Substitutions in an antibody Fv against a 10 kDa heat shock protein

The target is the mitochondrial 10 kDa heat shock protein of Glossina.

Target sequence: MAANAIKKVMPMLDRILVQRAEPMTATEGGIVLPESARSKMMQGTVIAVGPGARNHQNEHITPLIKKGDQVLLPGYGGTRVKMEDGKEYIIFRESDILAKYE

Starting Fv, numbered sequentially along each chain: VH: QVQLVQSGAEVKKPGSSVKVSCKASGGSISNFLISWVRQAPGQGLEWMGGIFELFDILNYAQKFQGRVTITADESTSTAYMELSSLRSEDTAVYYCARARLIIKRKSGTVAYILDIWGQGTTVTVSS VL: QSALTQPASVSASPGQSITISCTGTSSDIGRYGGVSWYQQHPGKAPKLLIFDVSKRPSGVSHRFSGSKSGNTASLTISGLQAEDEADYYCASVATNFQSVFGTGTKVTVL

Co-folded model of the target and the binder:
């Protein structure tokens, strides 16, 4: 089904597969995003991580982001991946990640 | 792959201004938090300020408030730091660096990760 | 804005372990928690070693480890090697949502 198709989408190099998630409305005592910035951003869940970019020895450089991370990304860009489950999936570069939540 | 390339070395007289550029390749400057950090000869790293256009954030360290102006130009993917009323103690290497954030939702704490640095720009202020 | 306090220098022989302290306040390390560490060789730009107290980016040796207790963060270098001779800086976010660096520690390999 759609979940099985998603498991077979493996990003290459420095790409990550992200599922759109509901934006955080506020953080306790932390950074509060302006409403105007929220309209320019998306929050997502990392579904899959590519092996990383290759160095001069053709070895993959491990990305800092792992599967399951909650990340903040630009609201535009990335490559849309349409799946049968109707949920929005997007491929970004790891370098596109603005922040991650923990 | 994101890289930050800075403008070349400068020699300035006291009382003048310097404007250092920091060009980003491999990404849009508006998507980065760009920090400016300086280091006087034999001294430690000193944060000067930063800009994050996407969040409309512009912060200056109190020590430099009134003398530093940080801007960015998305069309050229370049950030700028201008320091005015130069003094001999402003002689330093000036770095730009990209920061990424880790936001701890429960505590609201934030970690800055300066994961990409420019090569540095030497500014010498002498009479 | 007060710098985070580090020892000015630390030295040890190859193969030994050293620990560099980074002491702040309840307004920075104690409140915001996230501490990063940077290595700087002479004439070079700083390089990220540790982020978020204890995490290593790709390519950083497992000989580098970080920890935090209260207002003090620590960087430990185990199995000290000649190439570890450098300056080391901690950094944190301050209460006013600004960055602050430590005073720096010169590590000498004897």
């Amino acid at each position: 089904m759609a979940a099985n198709a998603i498991k077979k989408v493996m990003p290459m190099l420095d790409r990550i597969l992200v599922q759109r998630a509901e934006p955080m409305t506020a953080t306790e005592g932390g950074i509060v995003l302006p409403e105007s910035a929220r309209s320019k951003m998306m929050q997502g869940t990392v579904i899959a991580v590519g092996p990383g970019a290759r160095n001069h020895q053709n070895e993959h450089i491990t990305p800092l982001i792992k599967k399951g991370d909650q990340v903040l990304l630009p609201g535009y860009g990335g490559t849309r991946v349409k799946m049968e489950d109707g949920k929005e999936y997007i491929i970004f570069r790891e370098s596109d990640i603005l922040a991650k939540y923990e | 792959q994101v890289q930050l390339v800075q403008s070349g070395a400068e020699v300035k007289k006291p009382g003048s201004s310097v404007k250092v550029s920091c060009k980003a390749s491999g990404g849009s400057i508006s998507n980065f938090l760009i920090s400016w950090v300086r280091q006087a000869p034999g001294q430690g790293l000193e944060w000067m300020g930063g800009i994050f256009e996407l969040f409309d954030i512009l912060n200056y360290a109190q020590k430099f408030q009134g003398r530093v102006t940080i801007t960015a130009d998305e069309s050229t993917s370049t950030a700028y730091m201008e320091l005015s009323s130069l003094r001999s103690e402003d002689t330093a290497v000036y770095y730009c660096a990209r920061a990424r954030l880790i936001i701890k939702r429960k505590s609201g704490t934030v970690a800055y990760i300066l994961d990409i640095w420019g090569q540095g720009t030497t500014v010498t202020v002498s009479s | 804005q007060s710098a985070l306090t580090q020892p000015a220098s630390v030295s040890a022989s190859p193969g030994q372990s050293i620990t560099i302290s980074c002491t702040g306040t309840s307004s920075d390390i104690g409140r915001y928690g996230g501490v990063s560490w940077y290595q700087q060789h002479p004439g070079k730009a700083p390089k990220l070693l540790i982020f978020d107290v204890s995490k290593r980016p790709s390519g950083v040796s497992h000989r580098f480890s970080g920890s935090k207790s209260g207002n003090t963060a620590s960087l430990t270098i185990s199995g000290l090697q000649a190439e570890d001779e450098a300056d080391y800086y901690c950094a944190s976010v301050a209460t006013n949502f600004q960055s602050v660096f430590g005073t720096g520690t010169k590590v000498t390999v004897l």

Every structure and every effect on binding described here is a computed prediction, and none has been measured.

The first variant carries heavy L54→F in CDR-H2 and is predicted to bind far more tightly than the starting Fv. The starting design cannot be placed reliably on the target, whereas heavy F54 settles against target K40, M41, P74 and L98, and its backbone hydrogen bonds to K40. The broad ring probably fills this largely nonpolar patch better than leucine. This variant becomes the baseline.

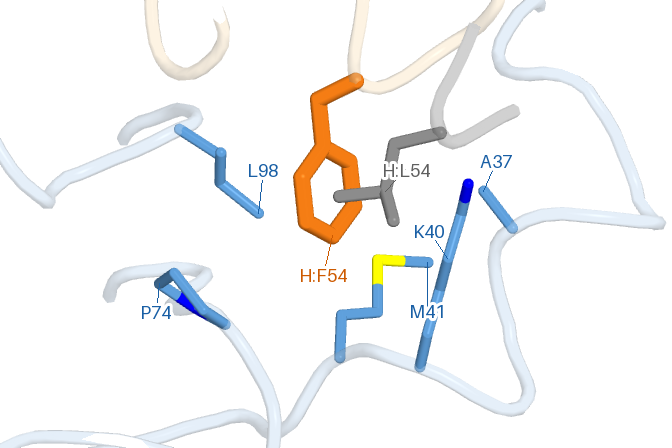
Heavy L54→F near target K40, M41, P74 and L98, with the old side chain in gray, the new one in orange and target residues in blue. In every panel, a dashed line is a polar contact in that particular model; the discussion ignores those that don't recur across predictions.

Heavy I102→W, in CDR-H3, scores below the baseline. Isoleucine rests against target E102; tryptophan keeps that contact, adds a hydrogen bond to it and reaches target K100. These gains do not explain the decline, and they show why extra contacts alone are a poor guide.

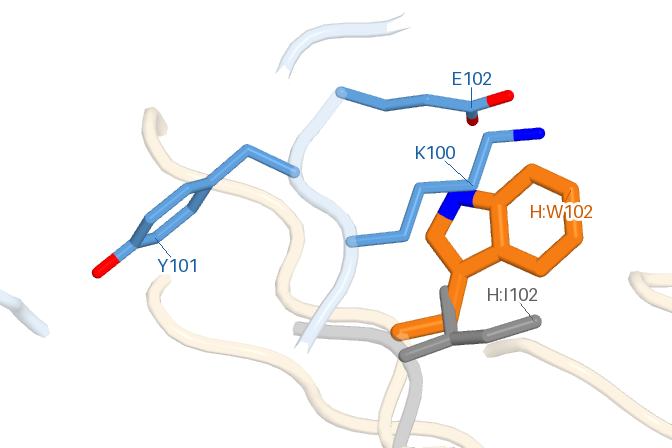
Heavy I102→W beside target K100, Y101 and E102.

Heavy I57→L/I102→H/R105→F is expected to be a much weaker binder. In the baseline, heavy I57 touches target P34, while heavy R105 lies against target M24 and Y101 and hydrogen bonds to the backbone of E102. The variant has no dependable binding geometry. Disturbing CDR-H3 at the target's C-terminus is a plausible cause, but no substitution is isolated.

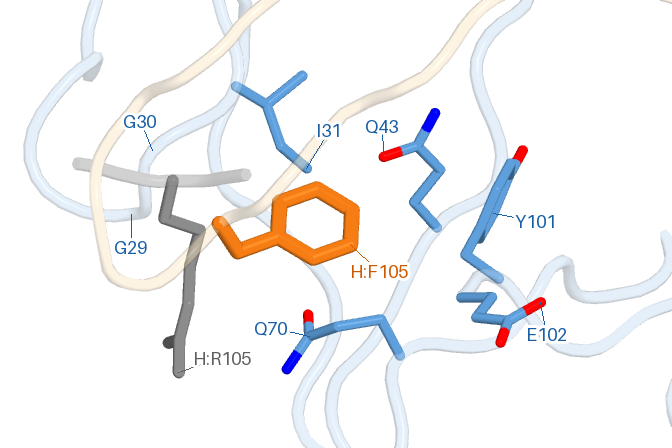
Heavy R105→F with target residues including I31, Y101 and E102.

On its own, heavy F54→Y comes out far behind in the prediction. The Fv no longer docks convincingly, although only a hydroxyl has been added to the ring that met target M41, P74 and L98. In this background, the polar group may be hard to accommodate.

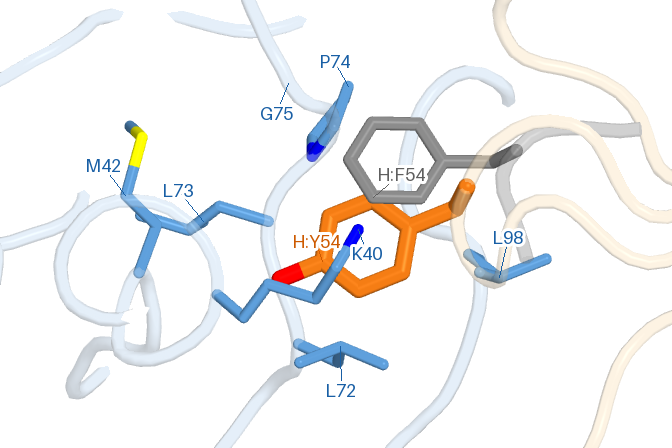
Heavy F54→Y among target K40, P74, G75 and L98.

Combining heavy F54→Y/I57→V/R105→I with light F97→Y is expected to reduce affinity sharply. The replaced residues touch several target sites, including P74, P34, Y101 and V32, and the new complex is too uncertain to interpret. Heavy F54→Y alone already has this effect, so little can be learned about its companions.

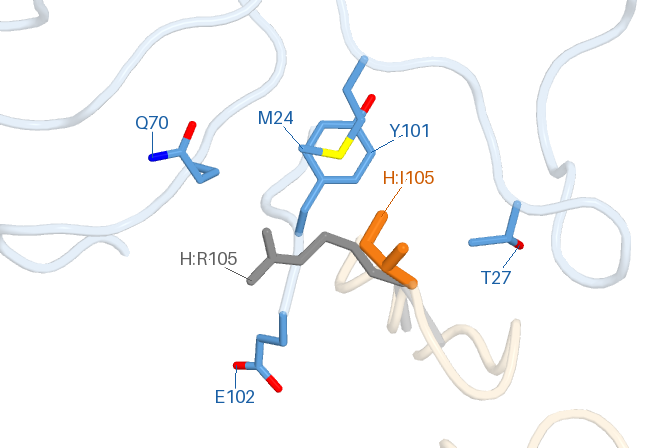
Heavy R105→I near target M24, Y101 and E102.

The CDR-H3 variant heavy R98→H/I102→L/I103→D/S107→T scores far below the baseline. Heavy R98 originally forms a salt bridge with target E94. Heavy I103 pairs its backbone with target K100 and E102, like a neighboring strand, and sets its side chain against L33, A99 and Y101. A charge in that hydrophobic spot could explain why no reliable pose remains, though the other changes may contribute.

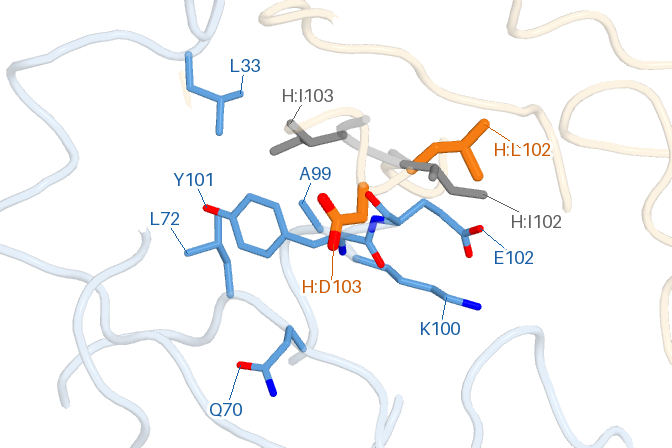
Heavy I102→L/I103→D laid onto the earlier design's pose, near target L33 and A99 through E102.

With heavy G27→R/V110→D and light S58→R, the Fv is predicted to bind more weakly. All three positions previously made little contact. Now heavy D110 hydrogen bonds to the backbone of target I31, and light R58 engages target T62. However, heavy R27 in CDR-H1 brings a positive charge close to target R93, and heavy G26 loses its backbone hydrogen bond to target S95. These costs may outweigh the gains.

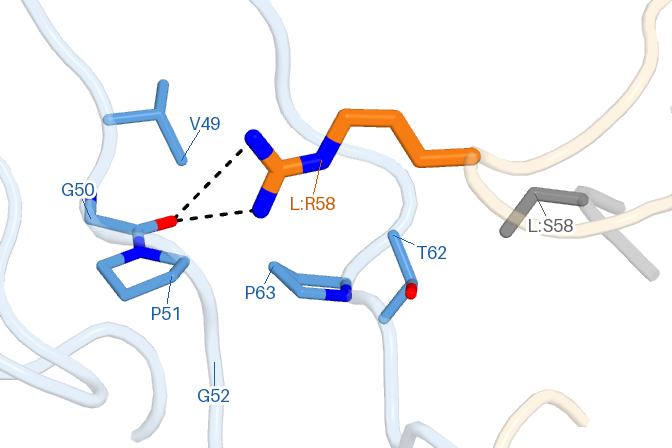
Light S58→R beside target P51, T62 and P63.

Heavy N31→F/D56→E/L101→I with light P57→A is expected to enhance affinity. In CDR-H1, heavy N31 hydrogen bonded to target D96 and touched L98; phenylalanine spreads across P74, Y76, D96 and L98, a surface that should suit a flat ring. The longer heavy E56 gains a hydrogen bond to target S36, heavy I101 keeps leucine's contacts, and light A57 makes no lasting ones. Although the salt bridge from heavy R98 to target E94 disappears, along with the contacts of heavy R100 with target I97, this variant becomes the baseline.

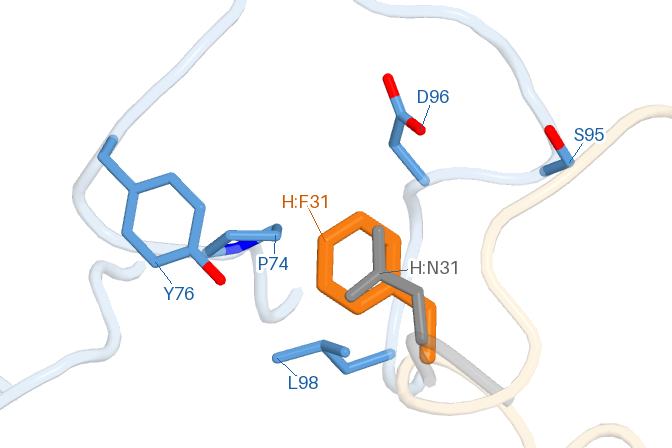
Heavy N31→F near target P74, Y76, D96 and L98.

Heavy G26→E, in CDR-H1, leaves predicted affinity about unchanged. Glycine's backbone hydrogen bond to target S95 gives way to a salt bridge with target R93, but the new carboxylate also approaches target D14. Attraction and repulsion may roughly cancel, and the baseline keeps glycine.

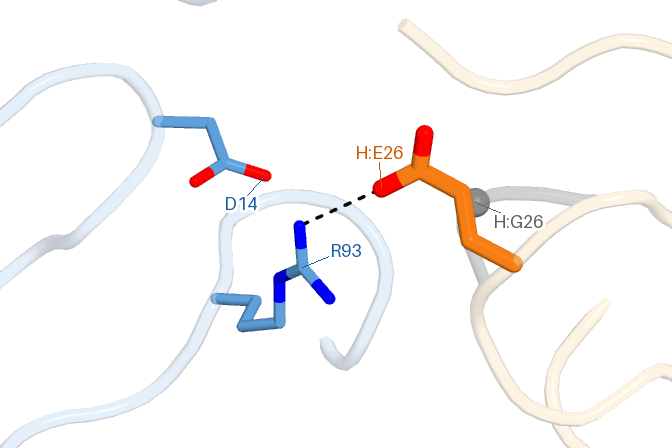
Heavy G26→E with target D14 and R93.

A variant joining heavy F31→Y/R105→N to light S58→Y/F97→S comes out behind in the prediction. Heavy N105 preserves the backbone pairing with target E102, and light Y58 gains contact with target I61 and T62. Yet neither heavy Y31 nor heavy F54 now reaches target Y76. Losing that aromatic neighbor is one possible explanation among these simultaneous changes.

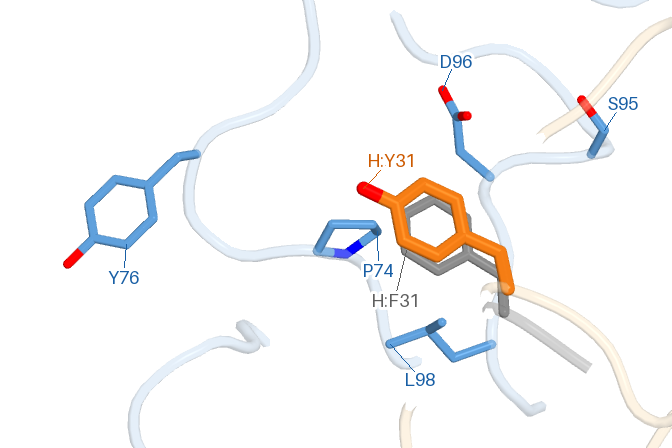
Heavy F31→Y near target P74, Y76, D96 and L98.

Heavy F31→L/F54→Y/F55→L/I101→L is expected to be a weaker binder. Here heavy Y54 is accommodated, hydrogen bonding to the backbones of target K40 and G75. The leucines, however, cover less of the target: heavy L31 loses Y76, heavy L55 keeps M41 but loses L33, L72 and L98, and heavy L101 loses A99. Thinner packing overall may be responsible, without every leucine being harmful.

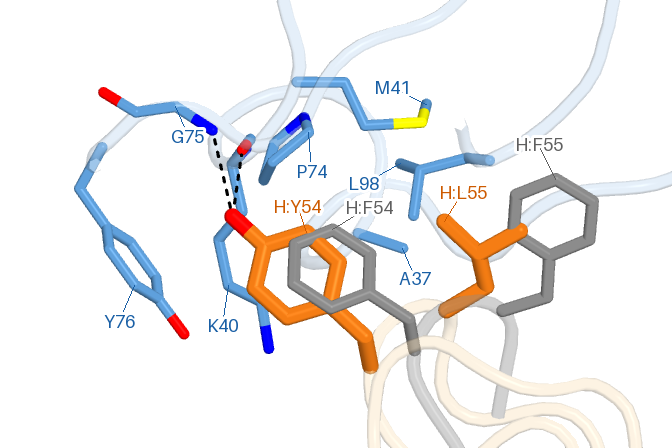
Heavy F54→Y/F55→L among target K40, M41, G75 and L98.

For heavy F55→L/R100→G/I101→E, the prediction is much weaker binding. In the baseline, heavy R100 touches target L64 and forms a salt bridge with E94, while heavy I101 rests on target A99. Glycine removes the first side chain, and glutamate puts a charge at the second's nonpolar contact. Either could help explain why the variant finds no trustworthy placement.

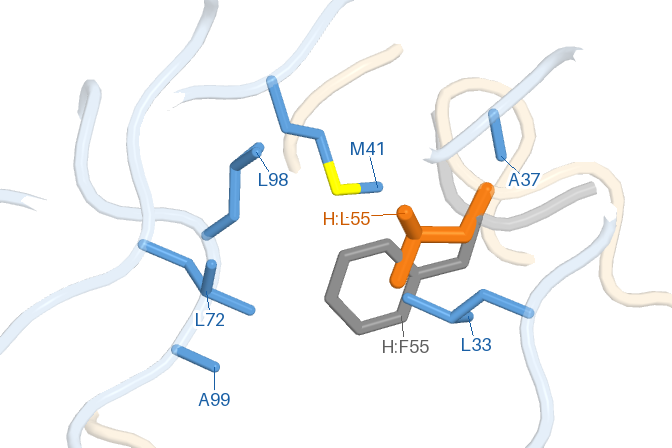
Heavy F55→L laid onto the earlier design's pose, near target L33, M41, L72 and L98.

Heavy F54→Y/I101→V/G108→K/Y112→D scores about level with the baseline. Heavy Y54 again hydrogen bonds to target K40 and G75, and heavy V101 retains the contacts with target A99 and K100. Heavy K108 only grazes the target, and heavy D112 makes no persistent contact. Tyrosine at heavy position 54 is thus tolerated in some settings, but these substitutions are not carried forward.

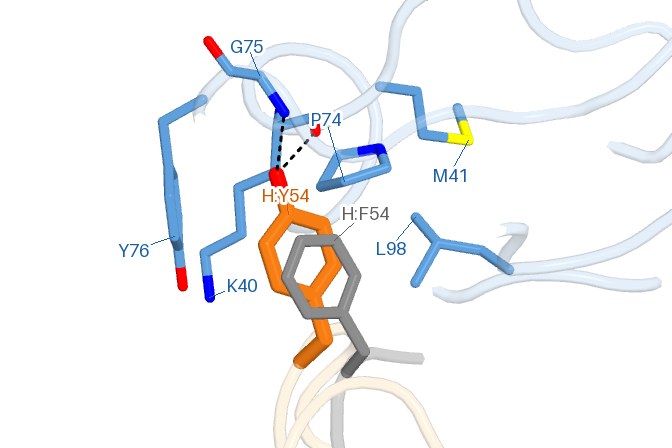
Heavy F54→Y beside target K40, P74, G75 and Y76.

Heavy G27→S/E56→F/R105→K together with light K55→P falls far behind in the prediction. Phenylalanine cannot reproduce the hydrogen bond from heavy E56 to target S36, and proline in CDR-L2 cannot replace the salt bridge from light K55 to target E102. These polar links may matter, but without a credible modelled complex the cause stays uncertain.

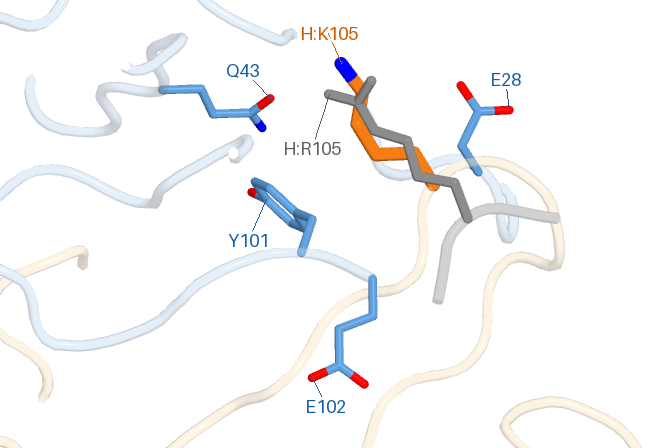
Heavy R105→K near target E28, Q43, Y101 and E102.

The single reversion heavy F31→N is expected to reduce affinity. Asparagine touches only target L98, giving up P74, Y76 and D96, and the returning salt bridge between heavy R98 and target E94 does not make up the difference. Because nothing else is substituted, this comparison supports a role for heavy F31 in the earlier gain.

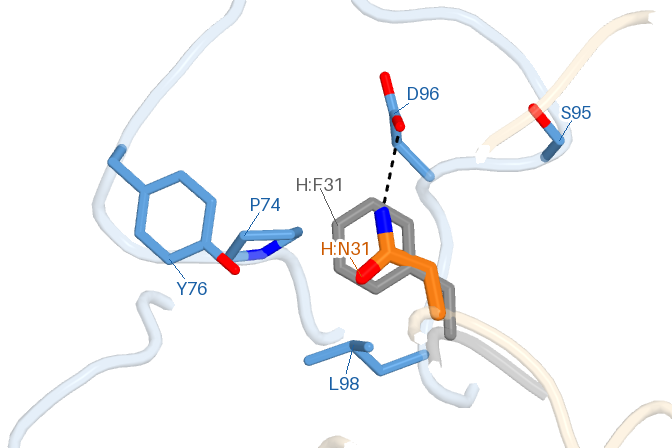
Heavy F31→N near target P74, Y76, D96 and L98.

Heavy S28→N/F55→L with light G33→D is predicted to bind more tightly. Neither heavy position 28 nor light position 33 contacts the target consistently, before or after. Heavy L55 keeps only target L33 of phenylalanine's partners, and heavy F54 loses target M41, while heavy I102 gains target K100. The contacts offer no clear explanation for the improvement. All three substitutions enter the baseline.

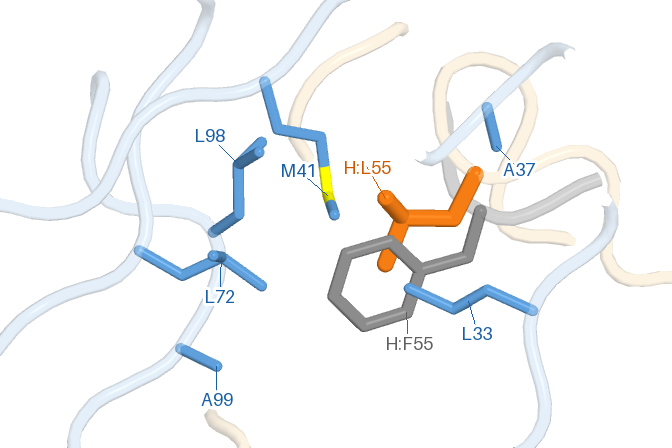
Heavy F55→L with target L33, M41, L72 and L98.

Against this baseline, heavy F31→L/F54→Y/L55→F comes out behind in the prediction. Restoring heavy F55 adds contacts with target A37, M41 and L98, and heavy Y54 adds hydrogen bonds to the target backbone. Meanwhile, heavy L31 again falls short of target Y76, and heavy E56 loses its hydrogen bond to target S36. Those losses may count for more.

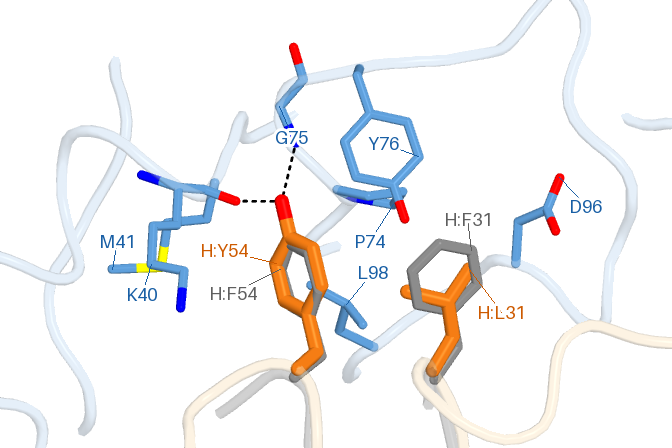
Heavy F31→L/F54→Y among target K40, P74, Y76 and L98.

Heavy E56→D/R98→E/G108→M with light F97→L scores far below the baseline. The shorter heavy D56 still touches target P34 but loses both the hydrogen bond to S36 and the salt bridge with K40, suggesting that reach matters as well as charge. Light L97 also loses contact with target I31, while the other two positions have at most glancing contact either way. The decline cannot be assigned to one substitution.

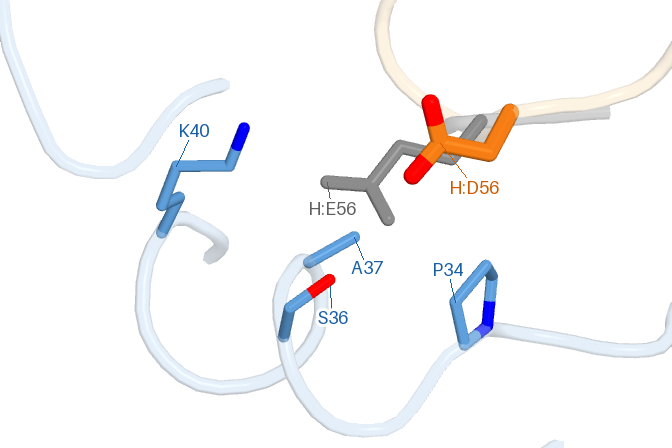
Heavy E56→D beside target P34, S36, A37 and K40.

The best design overall carries heavy S28→N/N31→F/L54→F/F55→L/D56→E/L101→I and light G33→D/P57→A. It is predicted to bind far more tightly than the starting Fv, with moderate confidence in the modelled interface.

Final Fv: VH: QVQLVQSGAEVKKPGSSVKVSCKASGGNISFFLISWVRQAPGQGLEWMGGIFEFLEILNYAQKFQGRVTITADESTSTAYMELSSLRSEDTAVYYCARARIIIKRKSGTVAYILDIWGQGTTVTVSS VL: QSALTQPASVSASPGQSITISCTGTSSDIGRYDGVSWYQQHPGKAPKLLIFDVSKRASGVSHRFSGSKSGNTASLTISGLQAEDEADYYCASVATNFQSVFGTGTKVTVL

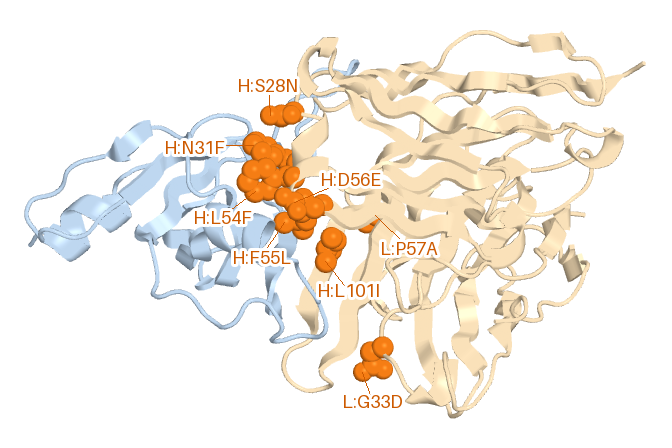
The whole final complex, with the target in pale blue, the Fv in pale orange and side chains that differ from the start as orange spheres.

Against this target, the predictions favor phenylalanines at heavy positions 31 and 54, sharing the surface formed by target P74, Y76 and L98. Both are supported by single substitutions. Every alternative tried at heavy 31 misses target Y76, and variants with tyrosine at heavy 54 range from level to far behind. Nearby, leucine suffices at heavy 55, and glutamate appears to suit heavy 56 by reaching target S36 and K40.

The other main anchor is CDR-H3, where heavy I101, I103 and R105 pair their backbones with the target's C-terminal strand. The favored designs keep aliphatic side chains at heavy 101 and 103, with positive charges facing the target's acids: heavy R100 at E94, and heavy K104 and light K55 at E102. Tryptophan at heavy 102 is disfavored. More tentatively, since the evidence comes from combined substitutions, the predictions argue against acids at heavy 101 or 103, removing those salt bridges, and placing a positive charge beside target R93.